Interviewer: The target is the outer kinetochore protein SPC19 from Morchella: MATPIDRLTMTSALLAKEDYVQADASSNIATLEAALTTLSTKRTNINLRCVKLRVTLTRLTVGRYQARVSQQQELEERLAREIVAGESEIKVHLMRLEALKKNVATVEAFLKKAREKAAREKATREKAPAGPARPEVKRRPEAPKTEEQKAAELLKEAIQRKREIAGIAEAIARYEFEDGYGGRYI

The starting minibinder is: QLTPEQRREIAKVYLAAARNLARDDPDFPELREALAGDIEELERALASGSEIKMPFPLDPAAILAEVRQ

Modelled complex:
Amino acid sequence: MATPIDRLTMTSALLAKEDYVQADASSNIATLEAALTTLSTKRTNINLRCVKLRVTLTRLTVGRYQARVSQQQELEERLAREIVAGESEIKVHLMRLEALKKNVATVEAFLKKAREKAAREKATREKAPAGPARPEVKRRPEAPKTEEQKAAELLKEAIQRKREIAGIAEAIARYEFEDGYGGRYI
Amino acid sequence: QLTPEQRREIAKVYLAAARNLARDDPDFPELREALAGDIEELERALASGSEIKMPFPLDPAAILAEVRQ
């Protein structure tokens, strides 16, 4: 029979495998950016659950203490079991978050390389225009993005990510207001 | 029924747990903000000797029932 620690490790490994987002050196910039968005959403959802659990554990700790001082042994033991269960779930989620952090780092590394390659290809094209007799420049319906346009797009993505994080903070506050603290205190 | 001294001791237990959970963590900055009000109010009440108002019911059975919902 598996020990409690073995069950946590197995559960964490299963969930980390389900959490994983595949990326490699052949992935294009758009695919890598989509992967980061997906990973950000997964981290956010796990983070929300962990915040709720930590608030719940604070309440359980007080409840256990009160049951102890009132000599309510059965109730104290039930509360202690709930504390252990909540602590165990947080440990699982922390392992998931660590695996997601590594997944993010891998995707970010591939994204950096993909952006550097695109920048070198753009610089080479600009420095070495076709022959000295180039009477006609090719016109494209969708012009290749310059490094300035890529930087502007990265800035827009960073701003959007900050807005998403702010929305998550609002959701967590509303969640704690409604669930974690009984939703109606203050 | 809890005495004023017992309520103060319970508040100290909660405050210690809340401070521990509110430690600055890059992944959970919202937790610090969510607990800041409770921490400030309990610190003020304990320092002044004011009546302690807990942010949730102190009854252990009520706490357990709420968690299971």
């Amino acid at each position: 029979m598996a020990t409690p620690i073995d069950r946590l490790t197995m559960t964490s490994a299963l969930l980390a495998k389900e959490d994983y987002v595949q990326a490699d050196a052949s992935s294009n910039i758009a695919t890598l950016e989509a992967a980061l968005t997906t990973l950000s959403t997964k981290r956010t959802n796990i983070n929300l659950r962990c915040v709720k659990l930590r608030v719940t554990l604070t309440r359980l700790t007080v409840g256990r203490y009160q049951a102890r001082v009132s000599q309510q042994q059965e109730l104290e033991e039930r509360l202690a079991r709930e504390i252990v269960a909540g602590e165990s779930e947080i440990k699982v989620h922390l392992m998931r978050l660590e695996a997601l952090k590594k997944n993010v780092a891998t995707v970010e590394a591939f994204l950096k390389k993909a952006r550097e390659k695109a920048a070198r290809e753009k610089a080479t094209r600009e420095k070495a225009p076709a022959g000295p007799a180039r009477p006609e420049v090719k016109r494209r319906p969708e012009a290749p993005k310059t490094e300035e346009q890529k930087a502007a797009e990265l800035l827009k993505e960073a701003i959007q990510r900050k807005r998403e994080i702010a929305g998550i903070a609002e959701a967590i506050a509303r969640y704690e207001f409604e669930d974690g603290y009984g939703g109606r205190y203050i | 029924q809890l005495t004023p001294e017992q309520r103060r001791e319970i508040a100290k237990v909660y405050l210690a747990a809340a401070r521990n959970l509110a430690r600055d963590d890059p992944d959970f900055p919202e937790l610090r903000e969510a607990l800041a009000g409770d921490i400030e109010e309990l610190e003020r009440a304990l320092a002044s000797g004011s009546e302690i108002k807990m942010p949730f019911p102190l009854d252990p059975a009520a706490i357990l029932a709420e968690v299971r919902q």

Designer: Every structure and outcome here is a computational prediction, not a measurement.

Interviewer: The first trial changes the binder's leucine 2 to tyrosine and leucine 58 to threonine. What happens?

Designer: Both loop leucines graze the target's Gln66, and Leu58 also brushes its Val62. The predicted effect is negative. The variant has no reliable placement, and neither mutation can be singled out.

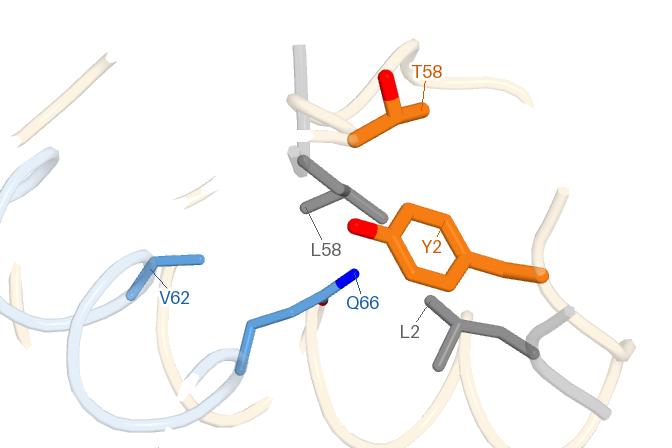
Leucine 2 to tyrosine and leucine 58 to threonine near target Val62 and Gln66, with old side chains gray, new ones orange and target residues blue. In every panel, a dashed line is a polar contact in that particular model; the discussion ignores those that don't recur across predictions.

Interviewer: What about glutamate 9 to arginine with alanine 61 to serine?

Designer: These lightly touch the target's Tyr65 and Leu75, respectively. The pair is predicted to be neutral. Both contacts stay faint, which may explain the tolerance.

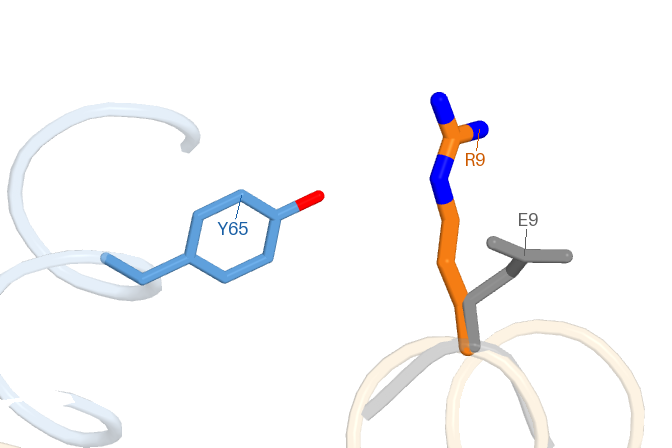
Glutamate 9 to arginine beside target Tyr65.

Interviewer: And proline 55 to arginine with leucine 58 to phenylalanine?

Designer: Pro55 has no lasting contact, while Leu58 skims the target's Val62 and Gln66. The variant is disfavored by the calculation, and its position is uncertain. Both trials replacing Leu58 fall behind, so it may help shape the loop, but neither isolates it.

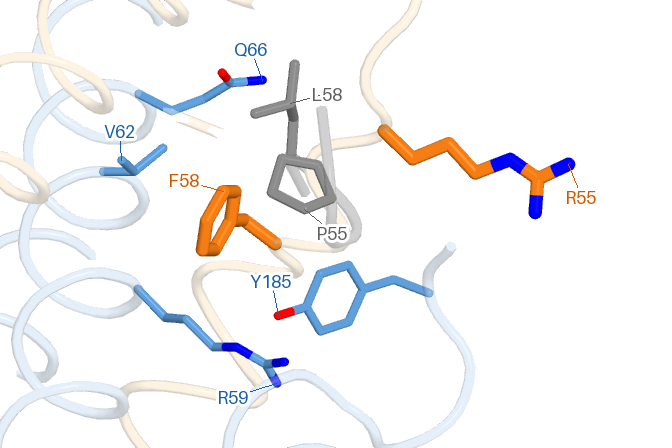
Proline 55 to arginine and leucine 58 to phenylalanine near target Arg59, Val62 and Gln66.

Interviewer: How do tyrosine 14 to phenylalanine and glutamate 66 to arginine fare?

Designer: Tyr14 rests against the target's Thr58 and Val62, and Glu66 forms a salt bridge with its Arg59. The modelled interaction gets much weaker, with no dependable arrangement. Putting a positive charge near Arg59 could be responsible, as could losing the tyrosine hydroxyl.

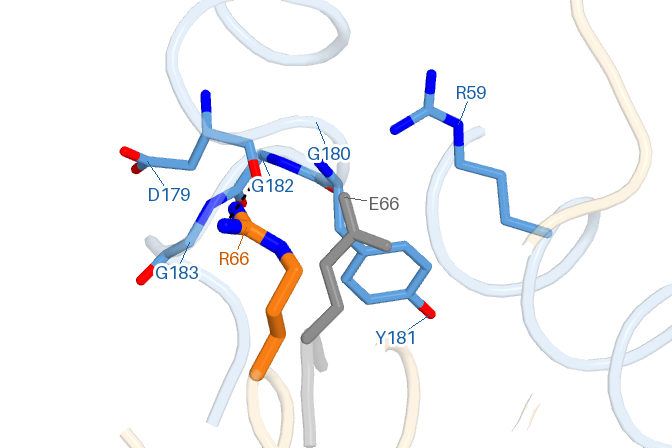
Glutamate 66 to arginine near target Arg59.

Interviewer: What does leucine 31 to alanine do?

Designer: Leu31, in the second helix, lies against the target's Val51 and Arg54. The prediction is essentially unchanged. Alanine only grazes Val51, so the larger side chain seems dispensable. The starting sequence remains the best design so far.

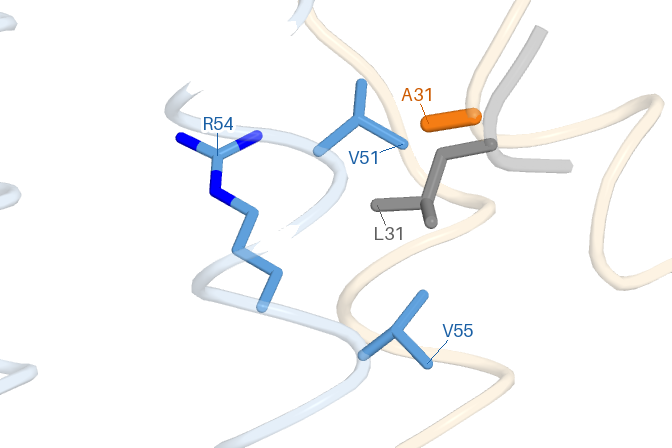
Leucine 31 to alanine beside target Val51 and Arg54.

Interviewer: And valine 67 to aspartate?

Designer: Val67, in the third helix, sits against the target's Thr56 and Leu60. The mutation comes out ahead in the prediction and is carried forward. Aspartate forms a salt bridge with the target's Arg49, a hydrogen bond with Thr56 and a backbone hydrogen bond with Lys52. The binder shifts, bringing its Glu9 against the target's Tyr65 and its Glu30 against Val51, while giving up some third-helix packing. A carboxylate probably suits this polar, positively charged patch better than valine.

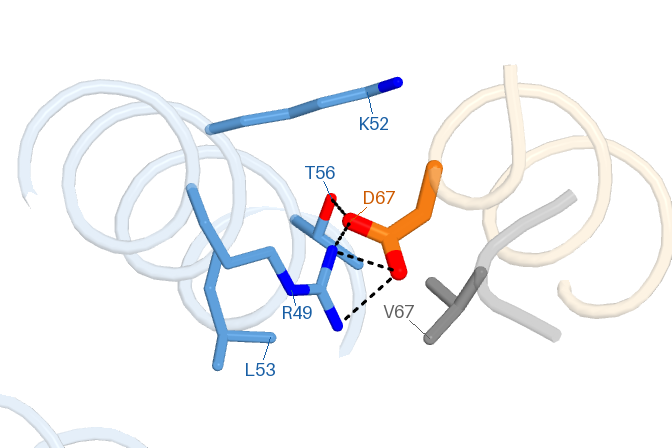
Valine 67 to aspartate among target Arg49, Lys52 and Thr56.

Interviewer: What comes of phenylalanine 28 to tyrosine with glutamate 30 to asparagine?

Designer: Phe28, in a loop, nestles among the target's Asn47, Cys50, Val51 and Leu94. Glu30 hydrogen-bonds to Asn47 and touches Val51. Compared with the best design so far, the predicted effect is negative. The binder moves, tyrosine meets the target's Leu48 and Val51 instead, and asparagine finds no stable partner. Either loss could matter.

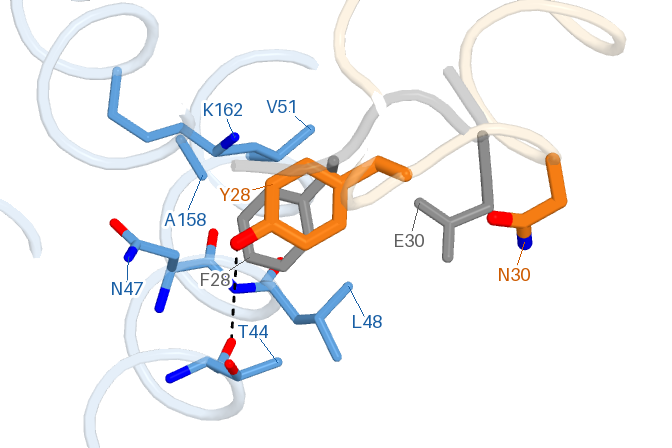
Phenylalanine 28 to tyrosine and glutamate 30 to asparagine near target Asn47, Leu48 and Val51.

Interviewer: How about leucine 2 to glutamine with valine 13 to isoleucine?

Designer: Leu2 now leans on the target's Gln66, and Val13, in the first helix, on its Tyr65. The calculation favors the pair, and both are kept. Glutamine only brushes Gln66, isoleucine stays against Tyr65, and the binder's Glu30 slips off the target's Val51. Isoleucine may cover the aromatic ring better, but the contacts don't establish why the pair helps.

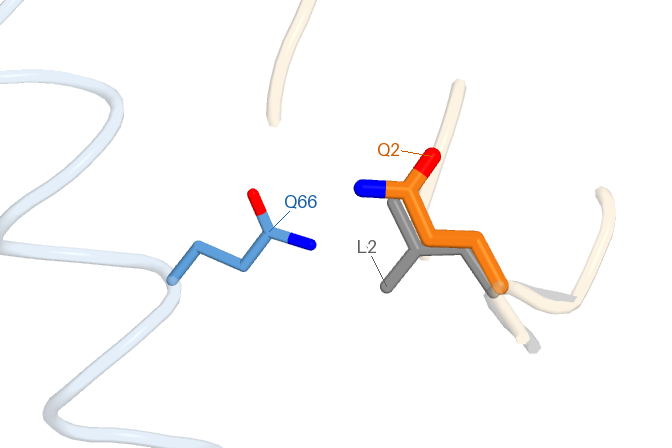
Leucine 2 to glutamine beside target Gln66.

Interviewer: And alanine 34 to valine with glutamate 41 to glutamine?

Designer: Both are in the second helix, where Ala34 grazes the target's Val51 and Glu41 has no regular partner. The modelled interaction gets stronger, making this the best design so far. Valine lightly touches the target's Val51 and Val55, glutamine stays free, and the binder's Glu30 returns to Val51. Extra hydrophobic contact might help, though the two mutations can't be separated.

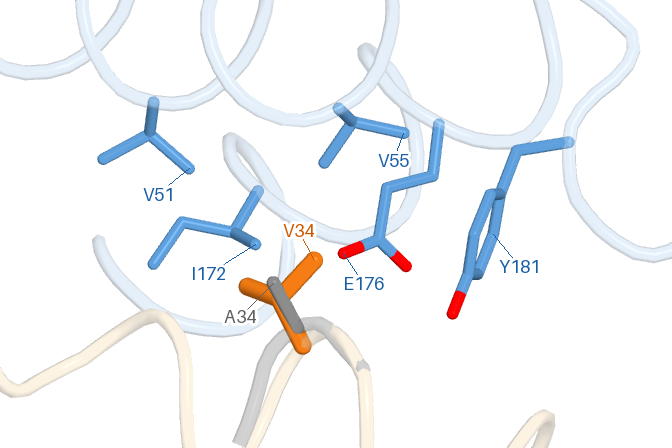
Alanine 34 to valine near target Val51 and Val55.

Interviewer: What does leucine 21 to phenylalanine give?

Designer: Leu21, in the first helix, lies along the target's Arg54. The mutation is predicted to be strongly deleterious. The ring reaches both Arg54 and Thr58, but the binder's Tyr14 and Asp38 lose the target's Arg59, and its Pro60 leaves Leu79. Despite new contacts elsewhere, the bulk seems to unsettle the fit.

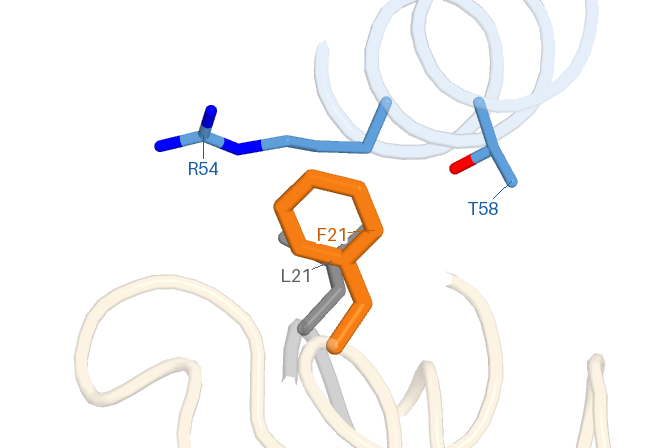
Leucine 21 to phenylalanine beside target Arg54 and Thr58.

Interviewer: And phenylalanine 28 to tyrosine with glutamine 69 to histidine?

Designer: Phe28 occupies its site by the target's Cys50 and Leu94, while the terminal Gln69 skims its Lys52. This comes out far behind in the prediction. Histidine still skims Lys52, but tyrosine again abandons Cys50 and Leu94. The binder shifts, breaking its Asp25 salt bridge to the target's Arg54 and its Glu30 hydrogen bond to Asn47. The repeated displacement suggests the hydroxyl fits poorly.

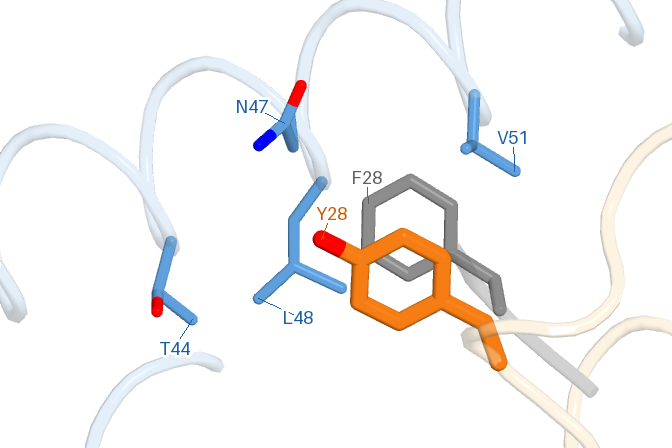
Phenylalanine 28 to tyrosine near target Asn47, Leu48 and Val51.

Interviewer: What about tyrosine 14 to asparagine with aspartate 27 to serine?

Designer: Tyr14 spans the target's Thr58, Arg59 and Val62, and Asp27 touches its Leu94. The predicted effect is strongly negative, and no trustworthy placement emerges. Asparagine probably cannot cover the same surface, although the serine may contribute.

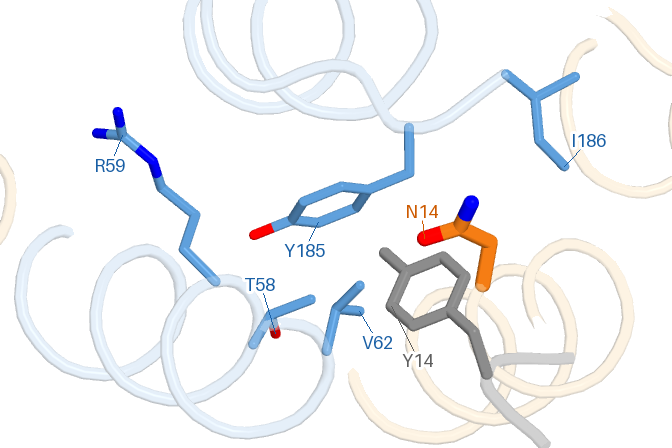
Tyrosine 14 to asparagine near target Thr58, Arg59 and Val62.

Interviewer: And tyrosine 14 to tryptophan with methionine 54 to phenylalanine?

Designer: Tyr14 has those same partners, and Met54, in a loop, has no consistent one. The calculation shows no real difference, so neither is kept. Phenylalanine stays unengaged, while tryptophan covers the target's Thr58 and Val62 and hydrogen-bonds to Thr58. The binder shifts and loses its Asp38 salt bridge to the target's Arg59, so gains and losses may cancel.

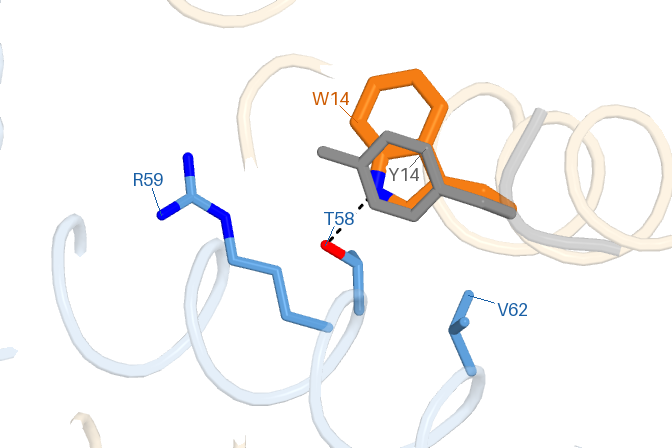
Tyrosine 14 to tryptophan beside target Thr58, Arg59 and Val62.

Interviewer: What happens with proline 57 to arginine?

Designer: This loop proline makes no sustained contact. The mutation is predicted to be neutral and is left out. Arginine finds no partner either, and the binder's Phe56 comes off the target's Val62, apparently at little cost.

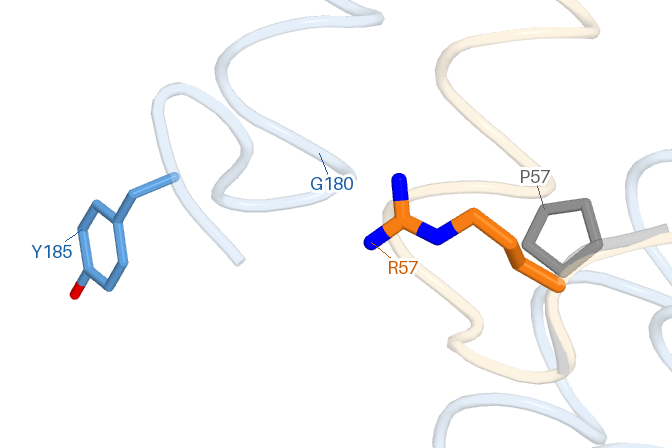
Proline 57 to arginine near target Gly180 and Tyr185.

Interviewer: How about leucine 21 to tyrosine with proline 60 to asparagine?

Designer: Leu21 rests on the target's Arg54, and Pro60, in the third helix, on its Leu79. The modelled interaction gets weaker. Tyrosine adds a hydrogen bond to Arg54, and asparagine touches the target's Leu60 and Leu79, so lost contacts don't explain it. A ring at 21 may again be too bulky, or asparagine may suit those leucines poorly.

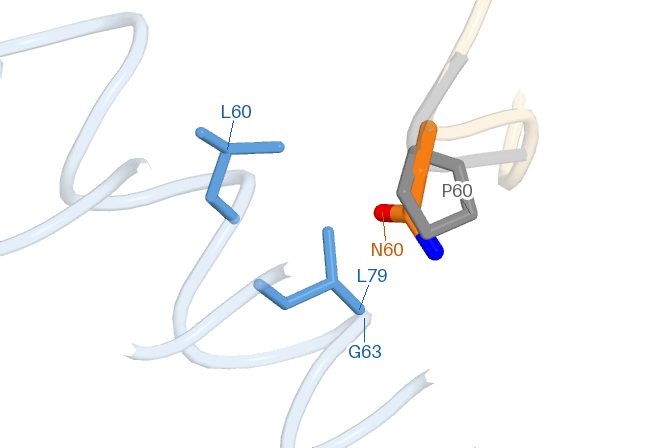
Proline 60 to asparagine near target Leu60 and Leu79.

Interviewer: And phenylalanine 28 to leucine with lysine 53 to glycine?

Designer: Phe28 contacts the target's Asn47, Cys50, Val51 and Leu94, whereas Lys53 holds nothing steadily. The variant is heavily disfavored by the calculation, and where it sits is unclear. Leucine may underfill the site, or glycine may loosen its loop.

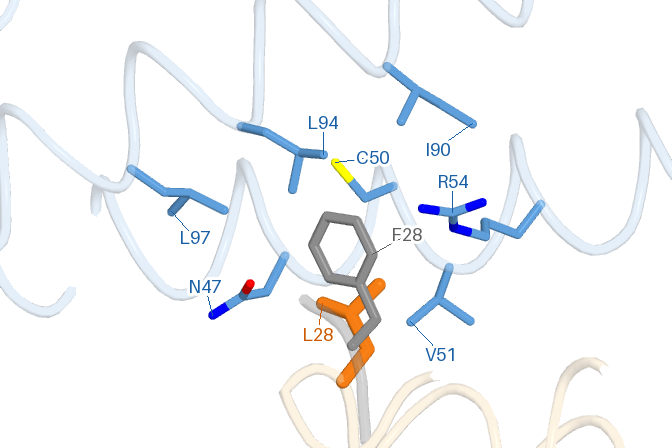
Phenylalanine 28 to leucine among target Asn47, Cys50, Val51 and Leu94.

Interviewer: What of isoleucine 13 to phenylalanine with phenylalanine 28 to asparagine?

Designer: Ile13 leans on the target's Tyr65, and Phe28 fills its usual site. The pair comes out behind in the prediction. The binder shifts, and the new ring at 13 reaches the target's Thr61, Val62 and Tyr65, but asparagine only grazes Val51. Losing the ring at 28 plausibly outweighs that gain.

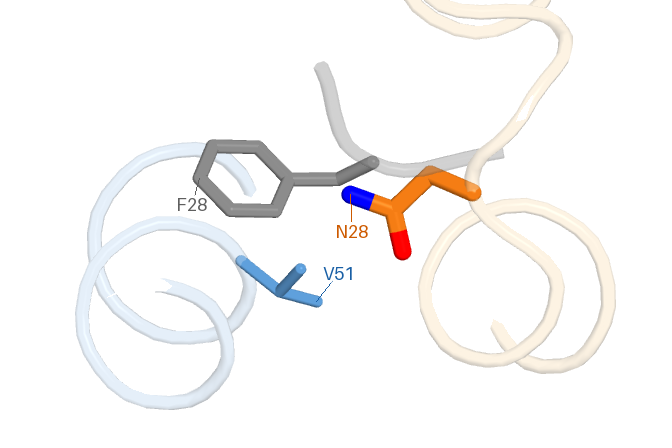
Phenylalanine 28 to asparagine near target Val51.

Interviewer: Which design is best overall?

Designer: The one combining leucine 2 to glutamine, valine 13 to isoleucine, alanine 34 to valine, glutamate 41 to glutamine and valine 67 to aspartate. It is predicted to be far ahead of the start, with a confidently modelled interface: QQTPEQRREIAKIYLAAARNLARDDPDFPELREVLAGDIEQLERALASGSEIKMPFPLDPAAILAEDRQ

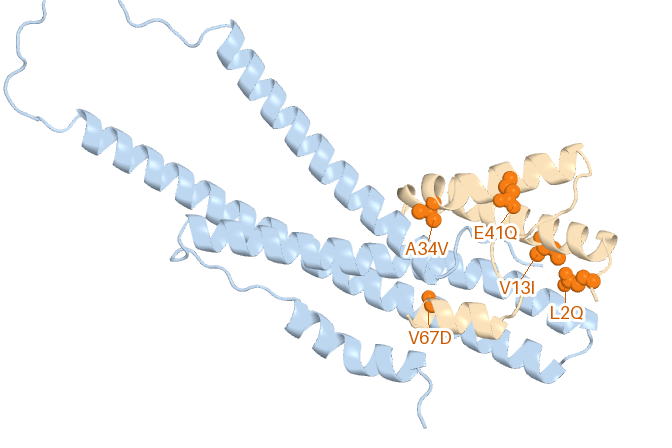
The final complex, with the target pale blue, the binder pale orange and side chains that differ from the start as orange spheres.

Interviewer: What does this target want from a binder?

Designer: The predictions favor hydrophobic packing supported by acidic side chains. Aspartate at binder position 67, facing the target's Arg49, Lys52 and Thr56, is the one gain traced to a single mutation. The binder's Asp25 and Asp38 pair with the target's Arg54 and Arg59.

For packing, they favor phenylalanine at 28 against the target's Cys50, Val51 and Leu94, tyrosine or tryptophan at 14 over Thr58 and Val62, and leucine at 21 along Arg54. Isoleucine at 13 against Tyr65 and valine at 34 near Val51 each belong to a favored pair. Binder positions 31 and 57 appear more forgiving.

The calculations argue against a ring at 21 and, on evidence from paired mutations only, against replacing Phe28 or Leu58, shrinking Tyr14, or putting a positive charge at 66.